# Editing a helical minibinder against a MarR-family regulator

The starting design is a 74-residue minibinder whose three helices lie against a mostly helical surface of its target, a MarR-family DNA-binding transcriptional regulator from Thermoflavimicrobium.

Target sequence: MKQLITLLLQHGLKPLLFDSEIGKLERKFTRSELIALILIKHKGQMTMSQLAAELGAPLSTVTSIGQRLKRRGFIERTRDPKDRRNIIIHLTENGEQLAQQLMELVNQVLKRIEQVLTTEEQEQLLTLIVKVMKAIQTMEPVEKMEQPTIRRINITE

Starting binder: PPRRRFFRVIRRMFRILYRALRNKPGEGGPEDVFFALLRVFNEAGDDEDERERDIARILFFLMAFVARRYFNRQ

Computed backbone of the complex, before any changes:
């Protein structure tokens, strides 16, 4: 762990992860806005409900994201010709360019990680991830770790 | 609470990668794993502690890297 973090800092991965062009975008957009652009580019178009499901967010939150992205000129919204209650979202030309730029930046980070690590270190990273996965799978589920609620007492009224 | 959400996000990221590494051809490729990780990464939210956000971002890229290397290894 220390050696990996040291390598990331020494070989300039910190600028790619924190101070890079991705970092500039995160100052202008929320994480959810950037992820929405990537998802819409990947799917081509989406309904508002589909975007909410893919983001794991309430529809009200996704509506706000869509309004901000539309206001900035990155998406368009149209009504579904087959069902005017459905709002279909697709990227504008500017939205396509931004989503493509973001994907290129992601790929640059992945390529830099490959360049920083030797083949042996890459195998060690895989081994460490597997070790952590095994440790996590032996932990109790989160719902079992939650304390019993006072509601059981109220039921005995 | 942000701390409970953070641990859930981390556990789900590892689970996604674990399934990808154990599954054989036909279960999708590195692109499917990337979007599954990306979806879970979004659940960390924008209002989390800055340290937790940085850790989640680092883990996302490391896991995406491992998945890509695994599929390229054949």
């Amino acid at each position: 762990m220390k050696q990996l973090i040291t390598l990331l800092l020494q070989h300039g991965l910190k600028p790619l992860l924190f101070d890079s062009e991705i970092g500039k975008l995160e100052r202008k957009f929320t994480r959810s806005e950037l992820i929405a652009l990537i998802l819409i580019k990947h799917k081509g178009q989406m309904t508002m409900s589909q975007l909410a499901a893919e983001l794991g967010a309430p529809l009200s939150t996704v509506t706000s994201i869509g309004q901000r992205l539309k206001r900035r000129g990155f998406i368009e919204r149209t009504r579904d010709p087959k069902d005017r209650r459905n709002i279909i979202i697709h990227l504008t030309e500017n939205g396509e360019q931004l989503a493509q730029q973001l994907m290129e930046l992601v790929n640059q980070v992945l390529k830099r990680i490959e360049q920083v690590l030797t083949t042996e270190e890459q195998e060690q990273l895989l081994t460490l991830i597997v070790k952590v996965m095994k440790a996590i799978q032996t932990m109790e589920p989160v719902e079992k770790m939650e304390q019993p609620t006072i509601r059981r007492i109220n039921i005995t009224e | 609470p942000p701390r409970r959400r953070f641990f859930r996000v981390i556990r789900r990221m590892f689970r996604i990668l674990y399934r990808a590494l154990r599954n054989k051809p036909g279960e999708g490729g590195p692109e499917d794993v990337f979007f599954a990780l990306l979806r879970v990464f979004n659940e960390a939210g924008d209002d989390e502690d800055e340290r937790e956000r940085d850790i989640a971002r680092i883990l996302f890229f490391l896991m995406a890297f491992v998945a890509r290397r695994y599929f390229n290894r054949q």

The binder's first helix lays Phe14, Leu17, Tyr18 and Leu21 along the target's hydrophobic stretch from Leu126 to Ile136. Its second sets Phe34 against target Met103 and Val106, and Phe35 and Leu38 around target Ile38, before a loop passes target Arg31. Its third puts Phe61 against target Leu17, Val106 and Val109, and Phe65 against target Ile113 and Leu125.

All structures and binding outcomes here come from computation rather than experiment.

## Step 1: F35Y+I58G+L59W

This variant is predicted to bind more strongly than the starting design and becomes the current lead. Binder Tyr35 stays against target Leu39 and His42, and adds a hydrogen bond to the histidine. Gly58 gives up the isoleucine's packing against target Leu17 and Phe18, while Trp59 reaches target Leu8. Removing one side chain and enlarging its neighbour may reseat the third helix, though the individual contributions cannot be separated.

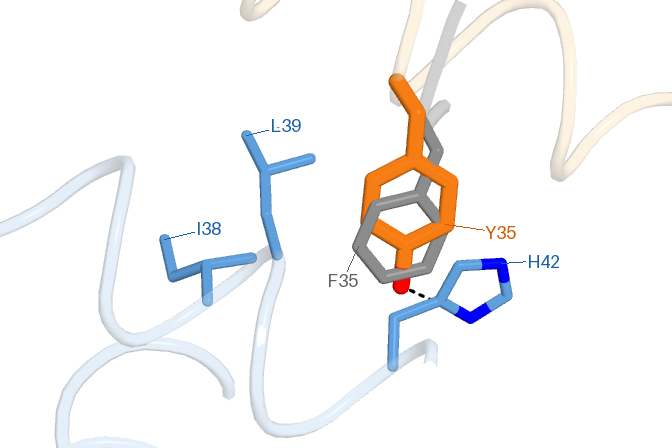
F35Y beside target Ile38, Leu39 and His42, with the old side chain gray, the new one orange and target residues blue. These views use one predicted model apiece and draw its polar contacts as dashes; the text follows the consensus of the predictions, so the two can differ.

## Step 2: F41E+R51N+R53E+R69Q

The prediction here is a far worse binder. Binder Glu41 and Glu53 both form salt bridges with target Arg31, but position 41 loses its ring packing and backbone hydrogen bond there. Gln69 lacks the arginine's bonds to target Gln122 and Glu123, and Asn51 remains peripheral. The new charge pairs apparently cannot repay these losses.

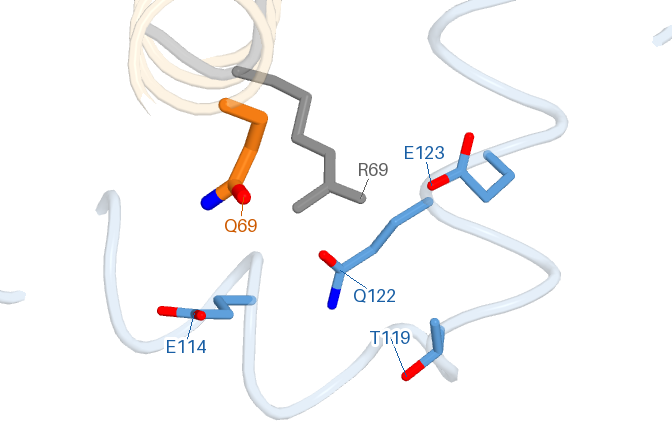
R69Q near target Glu114, Thr119, Gln122 and Glu123.

## Step 3: F41Y+V66A+R69L

With these edits in place, the binder is predicted to outperform the current lead, and all three are kept. Binder Tyr41 preserves the backbone hydrogen bond to target Arg31 and extends its packing to target Ile35. Leu69 trades polar bonds for packing against target Gln122 and Leu126, while the smaller Ala66 withdraws from target Leu125. Arginine is therefore dispensable at 69, at least in this combination.

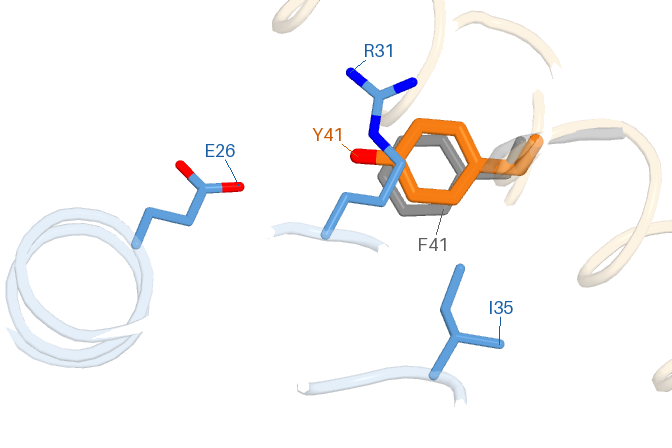
F41Y with target Glu26, Arg31 and Ile35.

## Step 4: R15K+E31L+F61H+F65E

Following these edits, predicted binding falls sharply, and the binder can no longer be placed reliably. Binder Arg15 and Glu31 only graze the target in the lead, whereas Phe61 and Phe65 cover largely hydrophobic surface. Making those two polar is the likeliest cause.

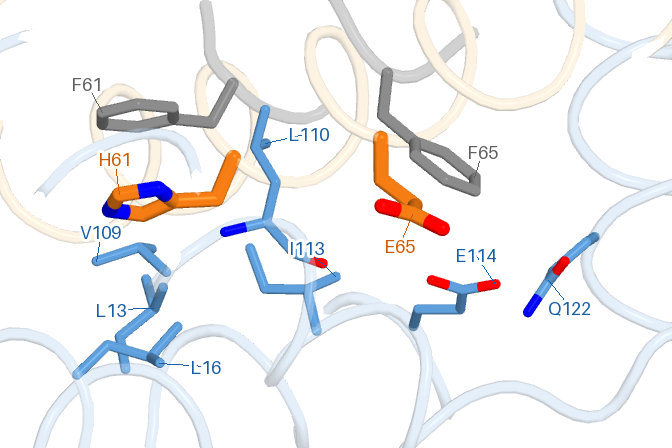
F65E and F61H with target Leu13, Val109, Leu110, Ile113 and Glu114.

## Step 5: R8Q

The R8Q variant is computed to bind about as well as the current lead, which stays. Neither side chain makes a lasting contact with the target.

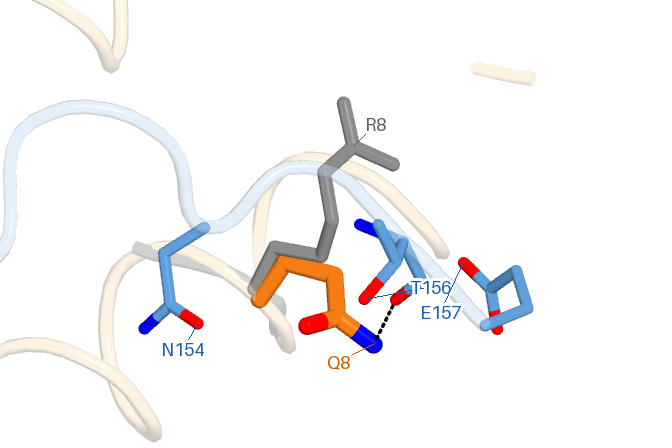
R8Q with target Asn154, Thr156 and Glu157.

## Step 6: R15Q+R39V+E48P+E50K

This set is predicted to be neutral and is not kept. Binder Val39 touches target Glu54 instead of Leu55 and Gly56, and Gln15 stays marginal. Pro48 and Lys50 abandon salt bridges to target Arg31 and Lys14, which suggests that those pairs contribute little, as is common when water competes for the charges.

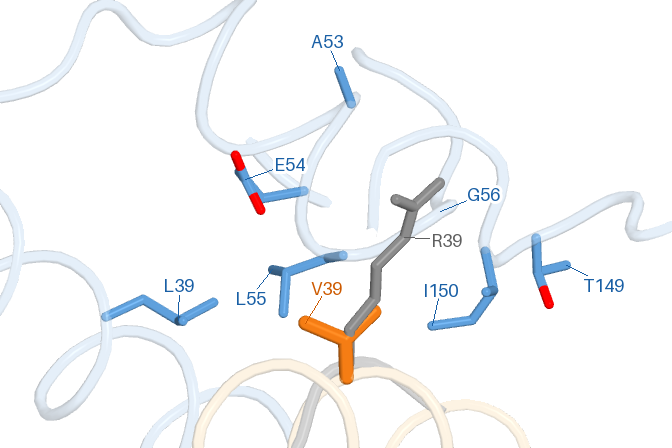
R39V near target Leu39, Glu54, Leu55 and Gly56.

## Step 7: R11F+F14L+F61W+R73Y

With these edits, the modelled binder falls far short of the current lead. Binder Phe11 and Tyr73 forfeit salt bridges to target Glu140 and Glu123, and Leu14 no longer reaches target Ile129 or Val132. Trp61 adds target Leu110, but its bulk may fit poorly. Any of these could contribute.

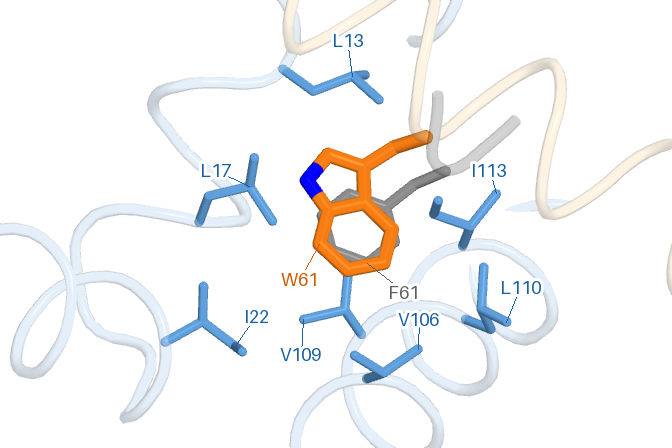
F61W among target Leu17, Val106, Val109 and Leu110.

## Step 8: I55F

Following I55F, predicted binding is essentially unaltered, and the lead stands. The ring rests on target Leu9 and Gly12, which isoleucine only brushes. That gain may be offset elsewhere, since binder Arg51 loses its hydrogen bond to the backbone of target Leu9.

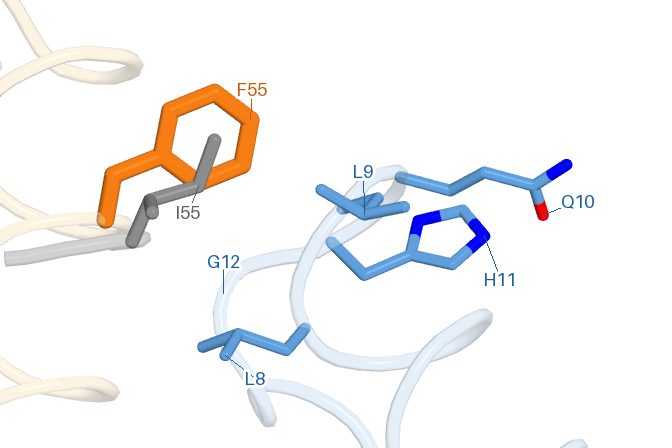
I55F alongside target Leu8 through Gly12.

## Step 9: E48V+F65M+R68I

This variant is a weaker predicted binder than the current lead. Binder Met65 gains target Leu110 but lets go of Gln122 and Leu125, and Ile68 cannot replace the arginine's hydrogen bond to target Asn107. Val48 drops the salt bridge to target Arg31, but step 6 tolerates that loss, so suspicion falls on the third helix.

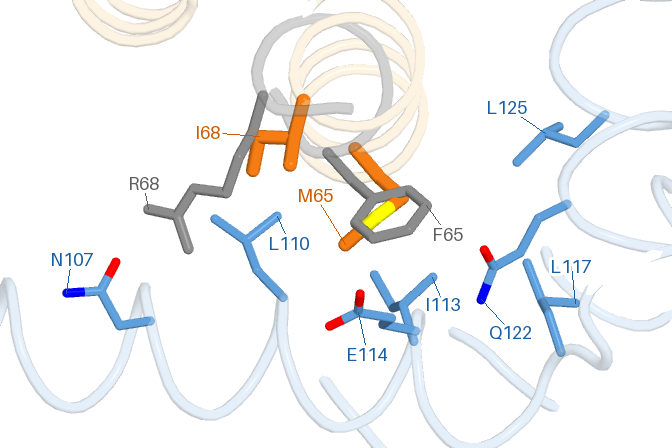
F65M and R68I with target Asn107, Leu110, Ile113, Gln122 and Leu125.

## Step 10: L62F

L62F is probably neutral, by the prediction, and is not adopted. Binder Phe62 keeps target Leu125 and adds Leu4, Ile5 and Leu8. Meanwhile binder Arg11 and Phe14 slip off target Ile136 and Ile129, so the extra packing may come at the first helix's expense.

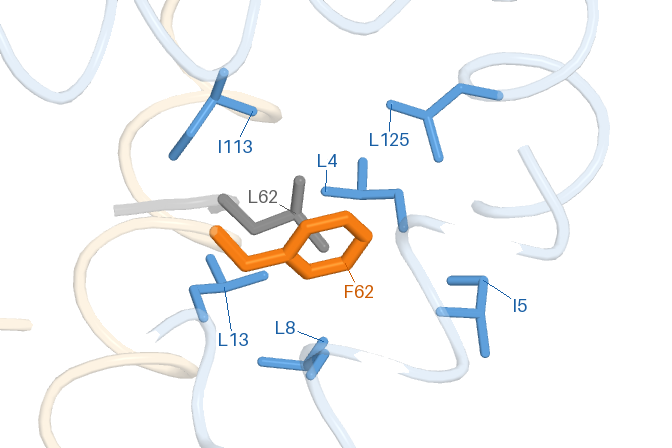
L62F among target Leu4, Ile5, Leu8 and Leu125.

## Step 11: F34Q+E48T+R73H

Carrying these edits, the binder is expected to underperform the current lead. Binder Gln34 only skims target Met103 and Val106, a nonpolar patch that the phenyl ring covers. Thr48 and His73 lose salt bridges to target Arg31 and Glu123. Given step 6, positions 34 and 73 are the more plausible causes.

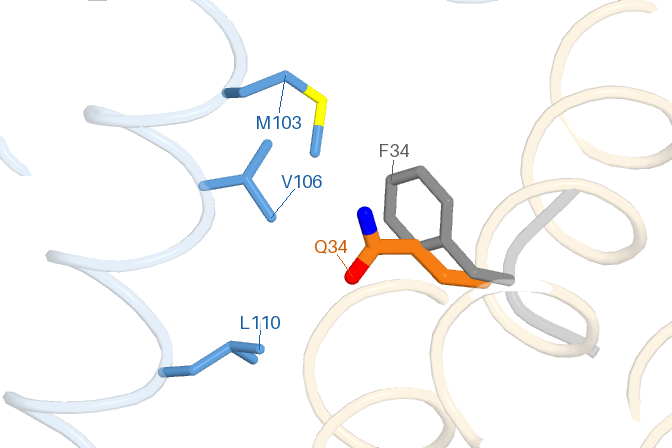
F34Q facing target Met103, Val106 and Leu110.

## Step 12: L21F

Following L21F, predicted binding improves, giving a new lead. Binder Leu21 hardly reaches target Val130 and Met133, whereas the longer phenylalanine settles on both. Target Ile129 also exchanges contact with binder Leu17 for Ala66. The gain belongs to this edit alone, probably because the ring fills spare room over hydrophobic surface.

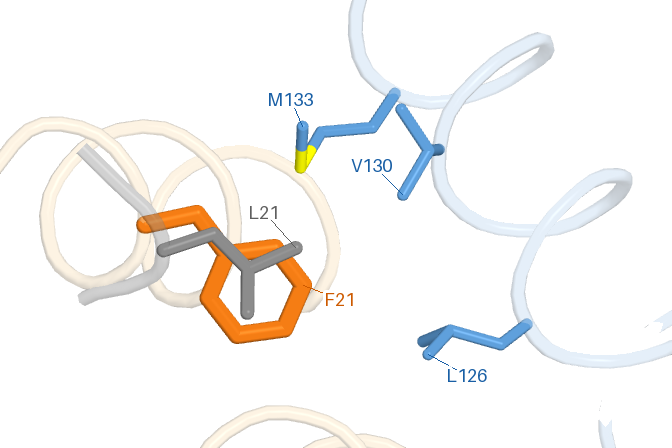
L21F with target Leu126, Val130 and Met133.

## Step 13: F14W

The F14W variant is about level with the current lead in predicted binding and is set aside. Either ring covers target Ile129, Val132, Met133 and Ile136, so the larger one finds no new partner.

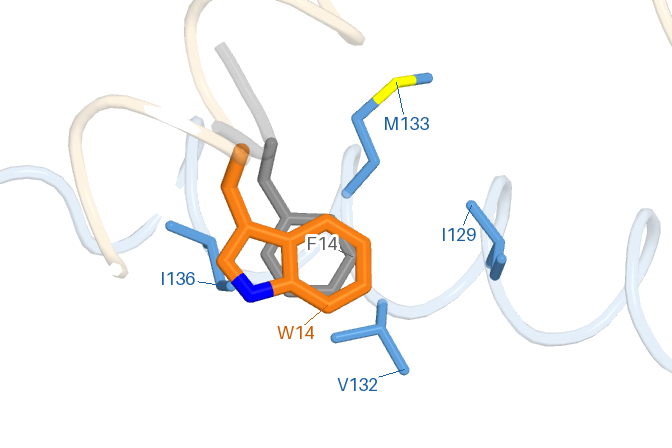
F14W against target Ile129, Val132, Met133 and Ile136.

## Step 14: R8Q

On the newer lead, R8Q again computes as neutral and is not kept. Binder position 8 still has no stable target contact, and a new hydrogen bond from binder Arg39 to the backbone of target Ala53 brings no evident benefit.

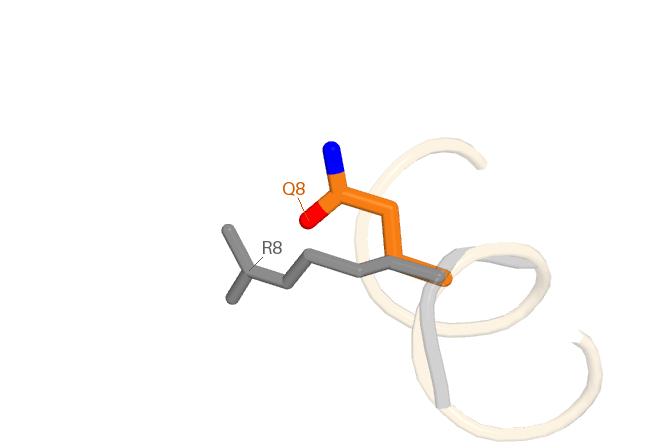
R8Q, with no target residue near enough to draw.

## Step 15: G58V+F61W+L62T

With these in place, the binder trails the current lead in predicted binding. Binder Val58 meets target Leu8 and Leu9, Trp61 swaps target Leu17 for Leu13 and Leu110, and Thr62 stays on target Leu125. The whole binder shifts, however, and its Tyr41 and Asn42 lose hydrogen bonds to target Arg31 and Leu55. Added bulk on the third helix may be levering the second out of place.

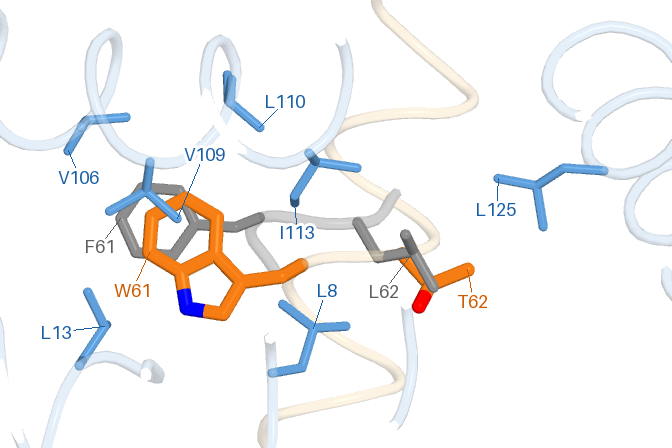
F61W and L62T with target Leu8, Leu13, Val109, Leu110 and Leu125.

## Step 16: I16S+W59K+F65H

After these edits, computed binding is greatly reduced, with no dependable bound arrangement. In the lead, binder Ile16 touches target Ile155, Trp59 covers target Leu8, and Phe65 lies against target Ile113 and Leu125. Polar replacements presumably remove too much hydrophobic contact at once.

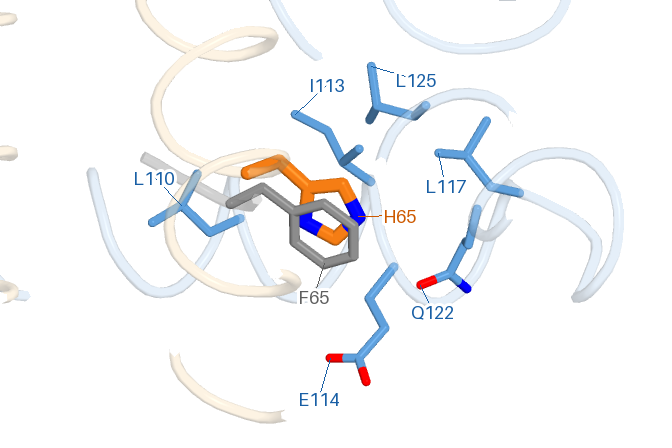
F65H with target Leu110, Ile113, Leu117 and Leu125.

## Step 17: L17F+L38F+D54N+F65L

This variant is predicted to be much weaker than the current lead. Binder Phe17 gains packing on target Ile129 and Met133, and Phe38 on target Met103. Against that, Asn54 loses the salt bridge to target Lys14, and Leu65 loses target Gln122. These modest changes do not fully explain so large a drop.

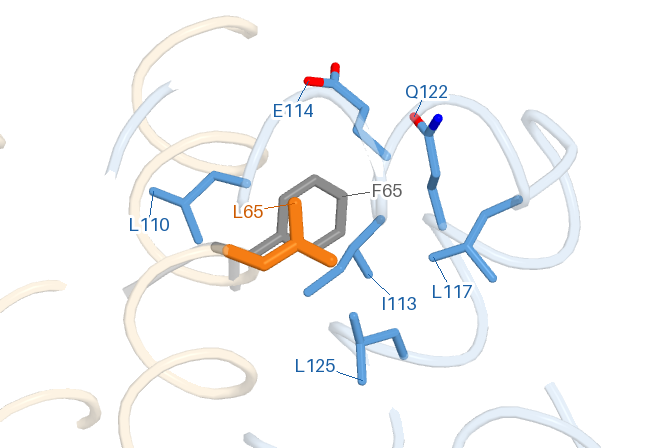
F65L among target Ile113, Glu114, Gln122 and Leu125.

## Step 18: R8Q+R22S+I55L+M63L

The prediction is a better binder, and all four edits are kept. Binder Leu55 now rests on target Leu9, and Leu63 reaches target Ile129, where methionine has no stable contact. Gln8 and Ser22 stay off the interface, and R8Q alone is neutral, so the leucines are the likelier contributors, although neither is tested separately.

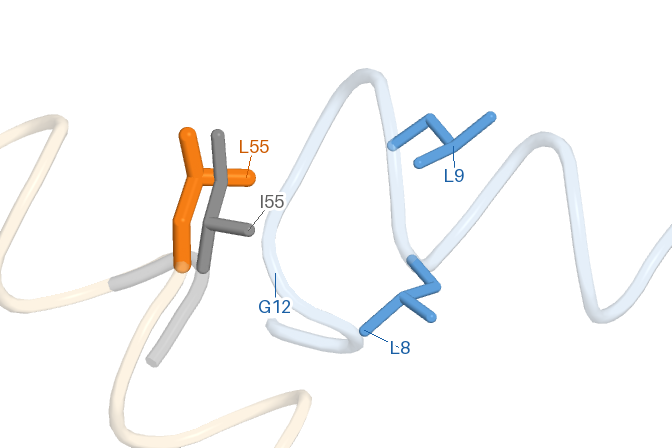
I55L beside target Leu8, Leu9 and Gly12.

## The resulting design

The best design comes from step 18 and is predicted to bind far better than the start, with a confidently modelled interface. It carries R8Q+L21F+R22S+F35Y+F41Y+I55L+I58G+L59W+M63L+V66A+R69L.

Final binder: PPRRRFFQVIRRMFRILYRAFSNKPGEGGPEDVFYALLRVYNEAGDDEDERERDLARGWFFLLAFAARLYFNRQ

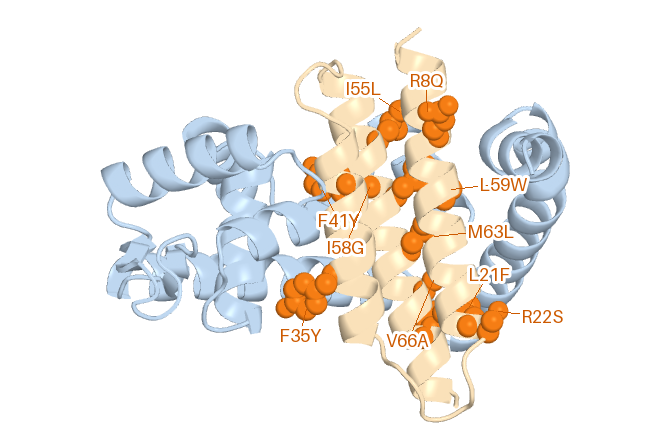
The final complex, with the target pale blue, the binder pale orange and side chains that differ from the start as orange spheres.

## What this target wants

The predictions favor well-fitted hydrophobic side chains on all three binder helices. On the first, that means phenylalanine or tryptophan at 14 and phenylalanine at 21, the only gain traced to a single edit. On the second, they favor Phe34, with tyrosines at 35 and 41 facing target His42 and Arg31. On the third, they favor keeping Phe61 and Phe65, supported by Trp59 next to Gly58 and by leucines at 55, 63 and 69.

Every design that replaces binder Phe61 or Phe65 fares worse, though always alongside other edits. Among polar contacts, binder Glu48 and Glu50 look expendable, whereas Arg11, Asp54, Arg68 and Arg73 are safer retained, since each is replaced only in designs predicted to be weaker. The predictions discourage putting polar side chains in place of the interface's aromatic rings, and they give little reward for bulk that gains contacts locally while loosening them elsewhere.